# Fitting a minibinder to a VapC family toxin

How does a small protein grip a surface where oily side chains lie among charged ones? It has to cover the hydrophobic groups while leaving the charges access to water or a partner. This site on a type II toxin-antitoxin system VapC family toxin from Ectothiorhodospiraceae poses that problem.

Target sequence: MSSARRVYLDTGVLISAFRGEDELANRALEVLDDPDVCLVLSEYVRLEVLPKPIFHKNLSEERFLQEVIGVSECIESTREIRDQAFTLACTYYLNTIDALHVSAAIAAKVDEIITLENSTKPMCNVREIVVRSLRDAG

Starting 65-residue minibinder: QDIFLELRRLLREEGGLSYRTIARVFRLFEEFEESEDESEEEAARVAAQIYQFIQELLRARRRRQ

In silico complex, binder last:
């Protein structure tokens, strides 16, 4: 490819990169380590993944997640993003956090969203942006 | 805590460490934290392993430059 790909990761990808020992974890790490990938995340990712390790005092998991978030383009929550998330949730029957992730990714104009979710999940039916499941790369 | 700050600084300064390596390093520190809660002897063993692992990473990076 002639230019860097801007990629939004859902939270399962981040958790699997740290915790997993299987092929999905390996695929997650390949995305994080791909020099042609520009990582895009959001405040919604922070809210979803950081409270658990902070509450349980798992400093290693917290610091890994903070390091990845710290090198990413981190999208702030805006009224526009939240309003579009509502529309997306109504259109595709997305749960709250998935709708916010998709909305943030669209606002950031990423090339794709990468998820660990099964491709039958509603998020994978969104037409406004490319959504790719690592479960399908096998 | 001081160990985690030093590691974070090292990772930022080195710039070239892969996330595969970073995840492994932080998982080793997670084991270290659990050892500290159990026994002084086990904590020292884990710390020595982490230190040796970090030194091997730095040597491997220098060889690739």
């Amino acid at each position: 490819m002639s230019s860097a790909r801007r990629v939004y990761l859902d939270t399962g990808v981040l958790i699997s990169a740290f915790r997993g020992e299987d092929e999905l974890a390996n695929r997650a790490l390949e995305v994080l380590d791909d020099p042609d990938v520009c990582l895009v995340l959001s405040e919604y990712v922070r809210l979803e993944v950081l409270p658990k390790p902070i509450f349980h005092k798992n400093l290693s998991e917290e610091r890994f997640l903070q390091e990845v978030i710290g090198v990413s383009e981190c999208i702030e929550s805006t009224r526009e993003i939240r309003d579009q998330a509502f529309t997306l949730a109504c259109t595709y029957y997305l749960n709250t956090i998935d709708a916010l992730h998709v909305s943030a990714a669209i606002a950031a104009k990423v090339d794709e969203i990468i998820t660990l979710e099964n491709s039958t999940k509603p998020m994978c039916n969104v037409r406004e942006i490319v959504v790719r499941s690592l479960r399908d790369a096998g | 805590q001081d160990i985690f700050l030093e590691l974070r600084r090292l990772l930022r300064e080195e710039g070239g460490l892969s996330y595969r390596t970073i995840a492994r390093v932080f998982r080793l520190f997670e084991e270290f934290e659990e050892s500290e809660d159990e026994s002084e002897e086990e904590a020292a063993r884990v710390a020595a392993q982490i230190y040796q692992f970090i030194q091997e990473l730095l040597r491997a990076r220098r060889r690739r430059q």

The binder initially meets the target through its first two helices. Each candidate is built on the current lead, the best design so far, and compared with it. Every structure here, and every gain, loss or tie, is computed rather than measured.

## L11V, Y19F and S35A

Q: Could L11V, Y19F and S35A weaken the interaction with the target?

A: Unlikely; they are predicted to strengthen it, and this candidate becomes the current lead. On helix 2, binder Y19 touches target L32 and V68. Without the hydroxyl, F19 also reaches target F64, E67 and V71, perhaps settling better into this largely hydrophobic patch. Binder V11 and A35 make no lasting contact, though they may share the credit.

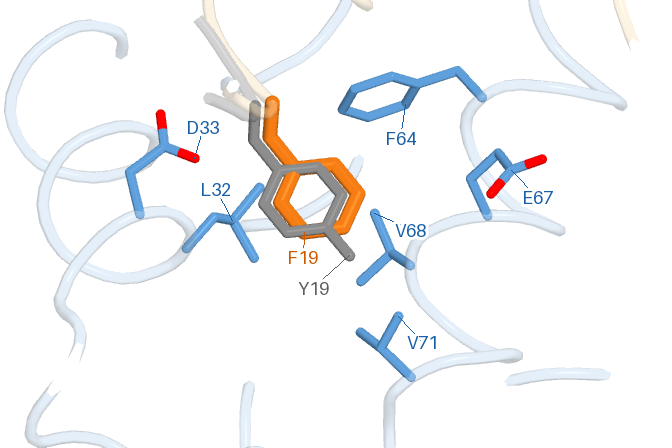
Y19F beside target L32, F64, V68 and V71, with the old side chain gray, the new one orange and target residues blue. Here and below, any dashes link polar atoms that lie close in one sampled model; only those that persist from model to model count as bonds in the text.

## A23G and R27E

Q: How does the A23G and R27E candidate stack up against the current lead?

A: Far behind it in predicted binding, with no reliable placement on the target. In the lead's helix 2, A23 rests against target F18 and F64, while R27 contacts target F18 and forms a salt bridge with E21. Glycine may loosen the helix, and glutamate may repel target E21.

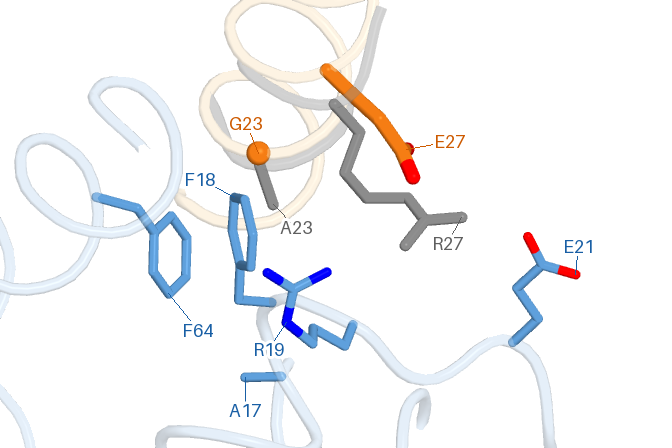
A23G and R27E near target F18, E21 and F64.

## F19M and E40S

Q: Is binding gained or reduced with F19M and E40S?

A: Neither; predicted binding is about the same, so the lead stays. Binder M19 keeps the ring's contacts with target L32, V68 and V71 but loses F64 and E67, suggesting that a flexible hydrophobic chain can stand in. Binder position 40, on helix 3, stays off the interface.

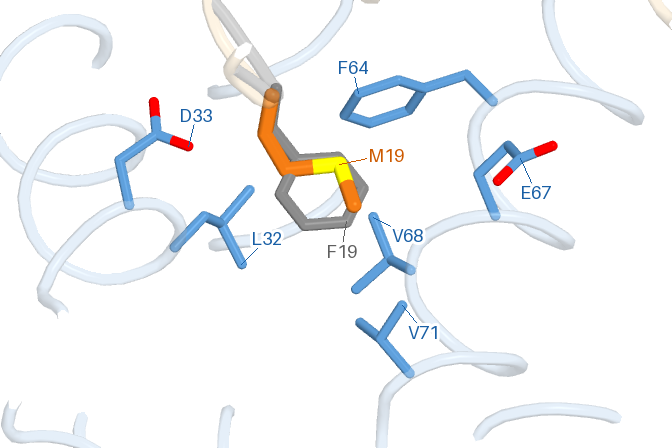
F19M beside target L32, V68 and V71.

## F4E, F19A and R27E

Q: What do F4E, F19A and R27E do to binding?

A: They are predicted to weaken it greatly, and no dependable bound arrangement emerges. The binder gives up F4's ring against target R63, most of F19's hydrophobic bulk, and R27's positive charge opposite target E21. Any of these losses could contribute.

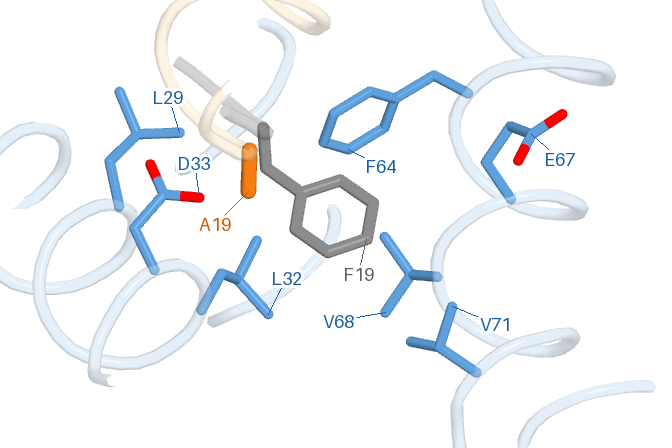
F19A, laid onto the earlier design's pose, near target L32, V68 and V71.

## A23Y and E30A

Q: How do A23Y and E30A alter the way the binder recognises the target?

A: Predicted recognition worsens, and the binder's placement becomes uncertain. Tyrosine may be too large for the space binder A23 occupies against target F18 and F64. Alanine also cannot reproduce binder E30's salt bridge with target R19 or its hydrogen bond to N58.

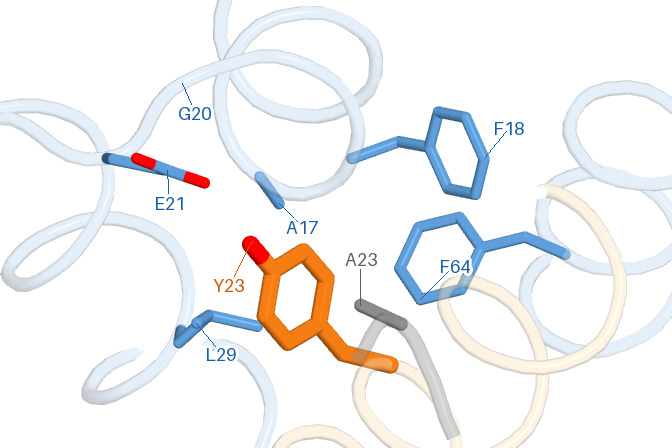
A23Y near target F18, L29 and F64.

## F19I

Q: Could F19I weaken the interaction with the target?

A: Yes, it is predicted to. Binder F19 spans target L32, F64, E67, V68 and V71, whereas the isoleucine candidate cannot be placed with confidence. Hydrophobicity alone seems insufficient: isoleucine is shorter and branches next to the backbone, which may spoil the fit.

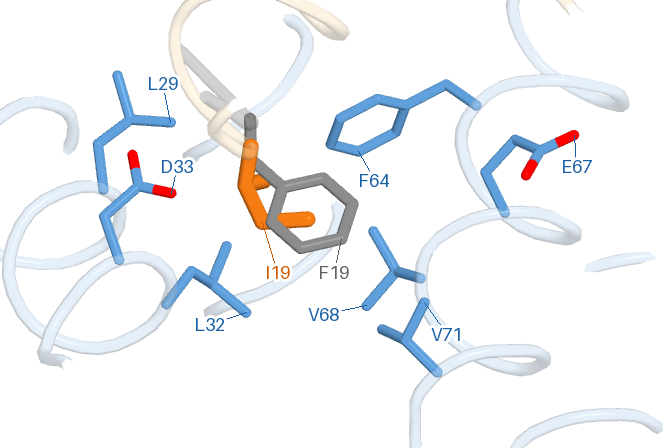
F19I beside target L32, F64, V68 and V71.

## F4R and F29M

Q: How does the F4R and F29M candidate stack up against the current lead?

A: Ahead of it in predicted binding, so both mutations carry forward. On helix 1, R4 loses the contact F4 makes with target R63. On helix 2, M29 grazes target S60 and R63, where F29 grazes only S60. Binder F19 and A23 also lose contact with target F64 and F18, respectively. These contacts do not explain the gain.

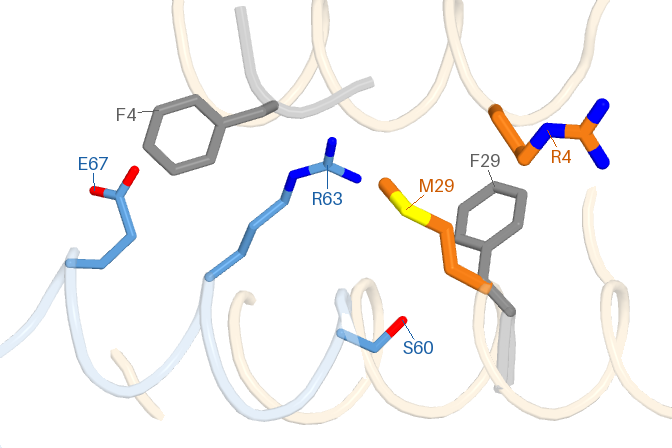
F4R and F29M near target S60, R63 and E67.

## M29F, E30D and E33D

Q: Is binding gained or reduced with M29F, E30D and E33D?

A: Reduced, by prediction. Binder E30 reaches target R19 and N58, but D30, one carbon shorter, hydrogen-bonds to target S60 instead. Losing the salt bridge is a plausible cost. Binder F29 only brushes target S60 and binder position 33 has no stable contact either way, yet both may contribute.

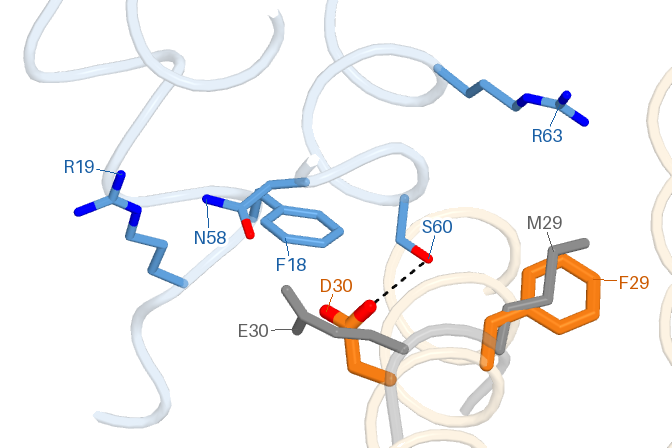
E30D and M29F near target R19, N58 and S60.

## F19Y and E33D

Q: What do F19Y and E33D do to binding?

A: They weaken it in the prediction. Binder Y19 retains target L32 and V68 but loses the contacts F19 has with target E67 and V71, consistent with a hydroxyl being awkward in this patch. Binder position 33 remains without a steady partner, although its effect cannot be separated.

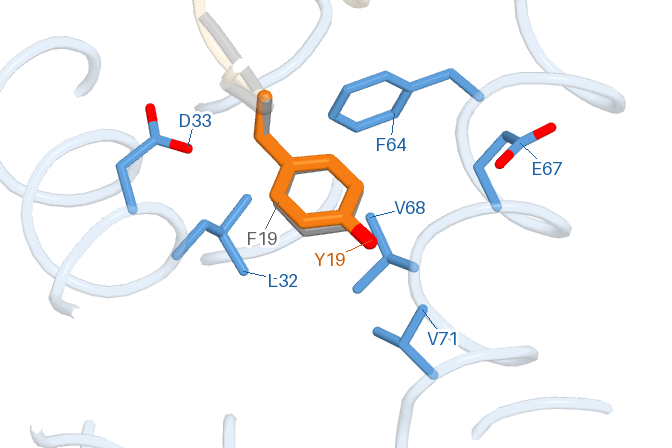
F19Y beside target L32, E67, V68 and V71.

## F19L and R27Q

Q: How do F19L and R27Q alter the way the binder recognises the target?

A: Modelled recognition worsens sharply, leaving no trustworthy pose. Leucine may lack binder F19's reach across target L32, V68 and V71. Glutamine, shorter than arginine and uncharged, may fail to replace binder R27, which lies against target F18 and hydrogen-bonds to its backbone.

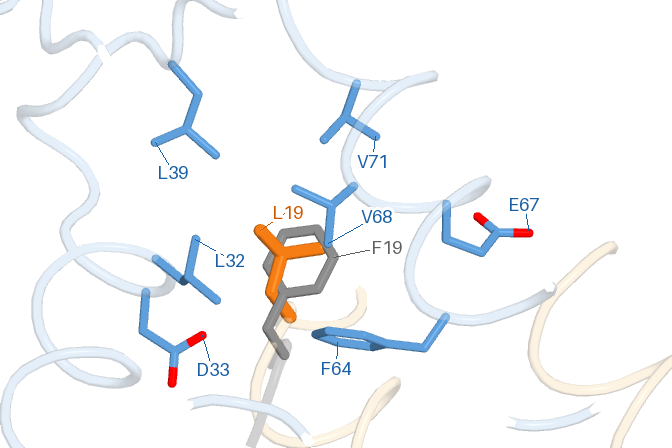
F19L beside target L32, V68 and V71.

## R8E

Q: Could R8E weaken the interaction with the target?

A: Unlikely; it is expected to strengthen it, and it joins the current lead. Binder R8, on helix 1, pairs with target E67 in the starting design, but by now sits near the positive target R63. E8 rests against R63 and forms a salt bridge, apparently turning repulsion into attraction.

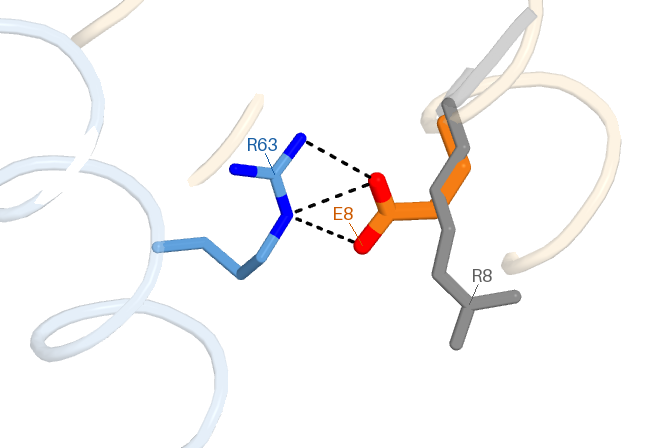
R8E beside target R63.

## L7V and F19M

Q: How does the L7V and F19M candidate stack up against the current lead?

A: Ahead of it in computed binding, and both mutations are kept. Binder M19 touches target L32, E67, V68 and V71, just as F19 does, while position 7 on helix 1 has no lasting contact. Elsewhere, binder I22 gains contact with target E67, and binder E33 gains a hydrogen bond to target S60 as binder F26 loses its backbone bond there. A subtle repositioning may help, but neither mutation can take sole credit.

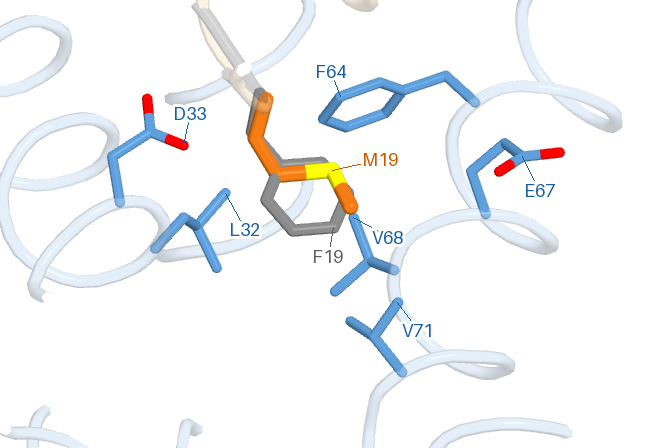
F19M beside target L32, E67, V68 and V71.

## M19F and V25L

Q: Is binding gained or reduced with M19F and V25L?

A: Neither; predicted binding is roughly level, so the lead keeps M19. The ring adds contact with target F64, and binder F26 regains its bond to target S60, but the new contacts of binder I22 and E33 disappear. These changes may cancel. Binder position 25 holds no steady contact either way.

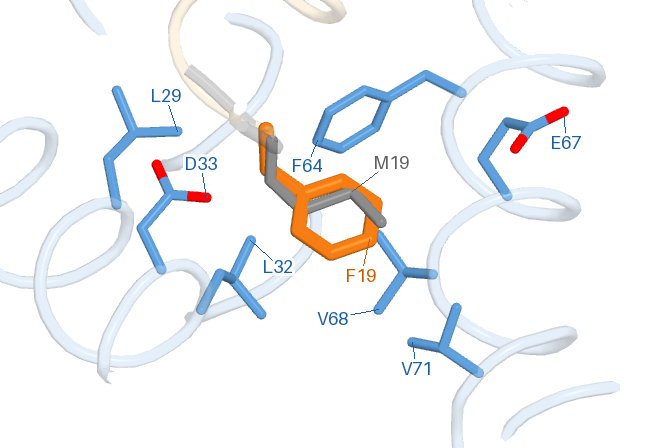
M19F beside target L32, F64, V68 and V71.

## L10V, G15P and Q55A

Q: What do L10V, G15P and Q55A do to binding?

A: Nothing notable; predicted binding holds steady, and the lead is unchanged. These binder positions lie in helix 1, a loop and helix 3, respectively. None engages the target before or after, which may explain the tolerance.

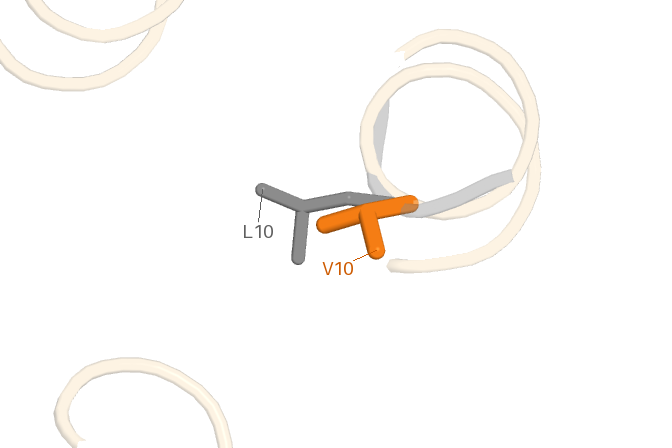
L10V, with no target residue close enough to draw.

## M29F and E33D

Q: How do M29F and E33D alter the way the binder recognises the target?

A: Predicted recognition becomes much worse. Binder E33 now hydrogen-bonds to target S60, and the shorter aspartate loses that link. Binder position 29 skims S60 with either side chain, and binder F26 recovers its backbone bond to it. The lost link may matter, but these modest changes do not fully explain so large a drop.

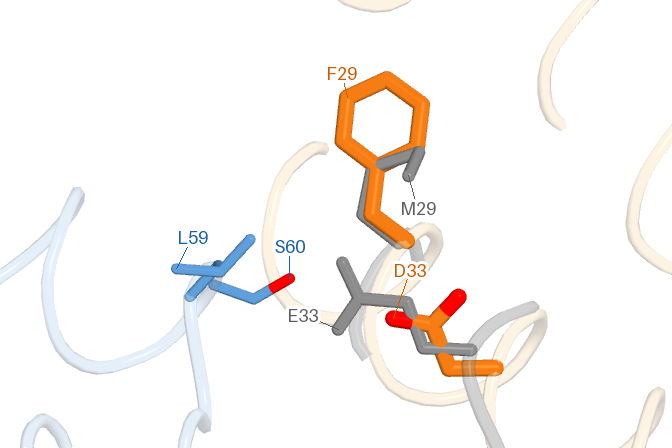
M29F and E33D near target L59 and S60.

## F32Y and E34Q

Q: Could F32Y and E34Q weaken the interaction with the target?

A: Unlikely; it is expected to stay similar, and neither is kept. Both sit on binder helix 2 without steady target contact, so the added hydroxyl and removed charge probably have little to act on.

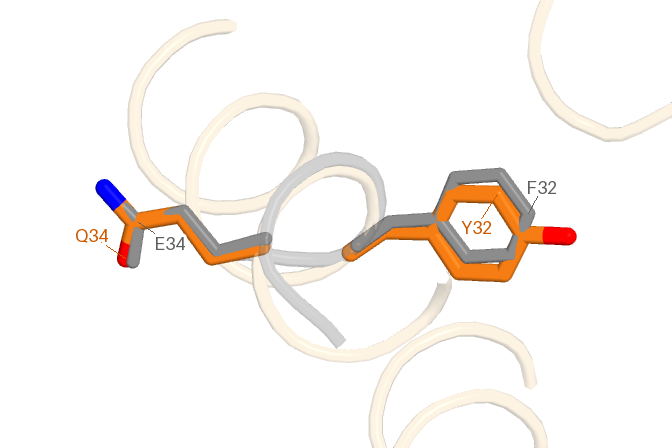
F32Y and E34Q, with no target residue near enough to show.

## R20V

Q: How does the R20V candidate stack up against the current lead?

A: Behind it in predicted binding. On binder helix 2, V20 preserves the contact with target L29 and the backbone hydrogen bond to target D33, but loses arginine's hydrogen bond to target N26. Arginine's polar tip therefore seems to add something that a short hydrocarbon cannot.

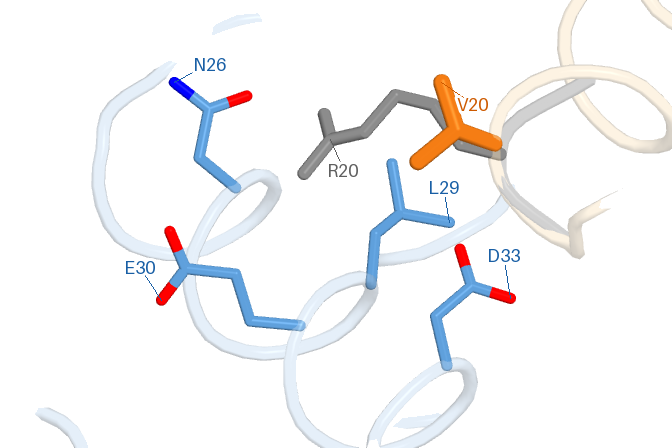
R20V beside target N26, L29 and D33.

## R64K

Q: Is binding gained or reduced with R64K?

A: Neither; computed binding is essentially unchanged, and the lead stays. This mutation near the end of binder helix 3 conserves the positive charge, and neither side chain engages the target.

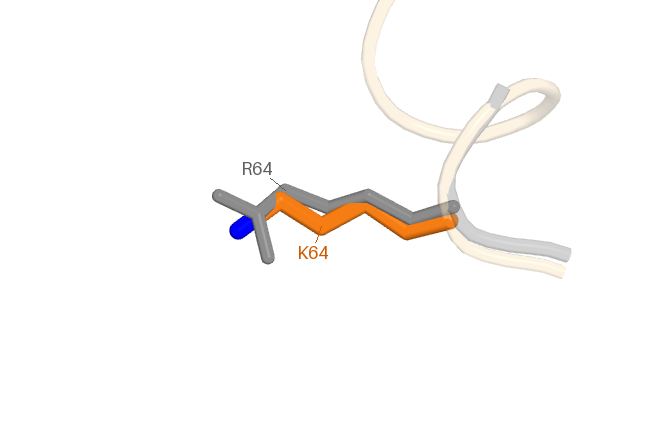
R64K, with no target residue close enough to appear.

## What this target asks of a binder

The best design overall carries F4R, L7V, R8E, L11V, Y19M, F29M and S35A, and is predicted to bind far better than the start.

Final sequence: QDIRLEVERLVREEGGLSMRTIARVFRLMEEFEEAEDESEEEAARVAAQIYQFIQELLRARRRRQ

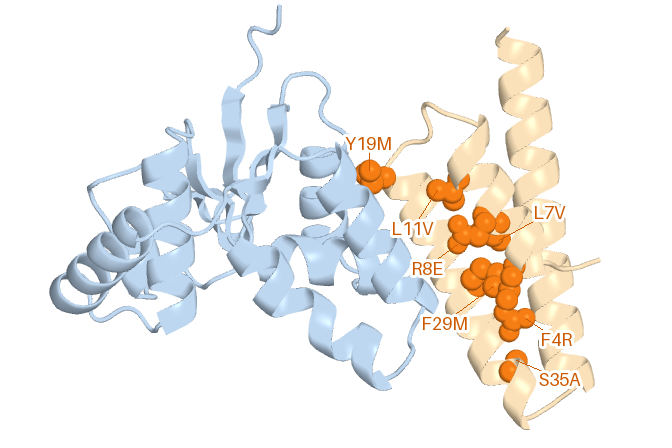
The whole final complex, with the target pale blue, the binder pale orange and side chains that differ from the start as orange spheres.

The predictions favor an interface centred on binder helix 2. Position 19 does best with methionine or phenylalanine against target L32, V68 and V71. Binder A23 offers a small side chain to target F64, while binder F26, never varied here, covers target F18, S60, R63 and F64.

Around this centre, they favor long, charged side chains that reach a partner. Binder E8 pairs with target R63, and binder R20 hydrogen-bonds to target N26, each supported by a single mutation. Combined mutations also point to keeping binder R27 for target F18 and E21, binder E30 for target R19 and N58, and binder E33 for target S60. Binder M29 appears preferable to phenylalanine, though it is never changed alone.

The predictions argue against isoleucine at binder position 19, arginine at 8 and valine at 20. With less certainty about the individual cause, they also discourage alanine, leucine or tyrosine at 19, glycine or a bulky ring at 23, replacing R27, and shortening the glutamates at 30 and 33.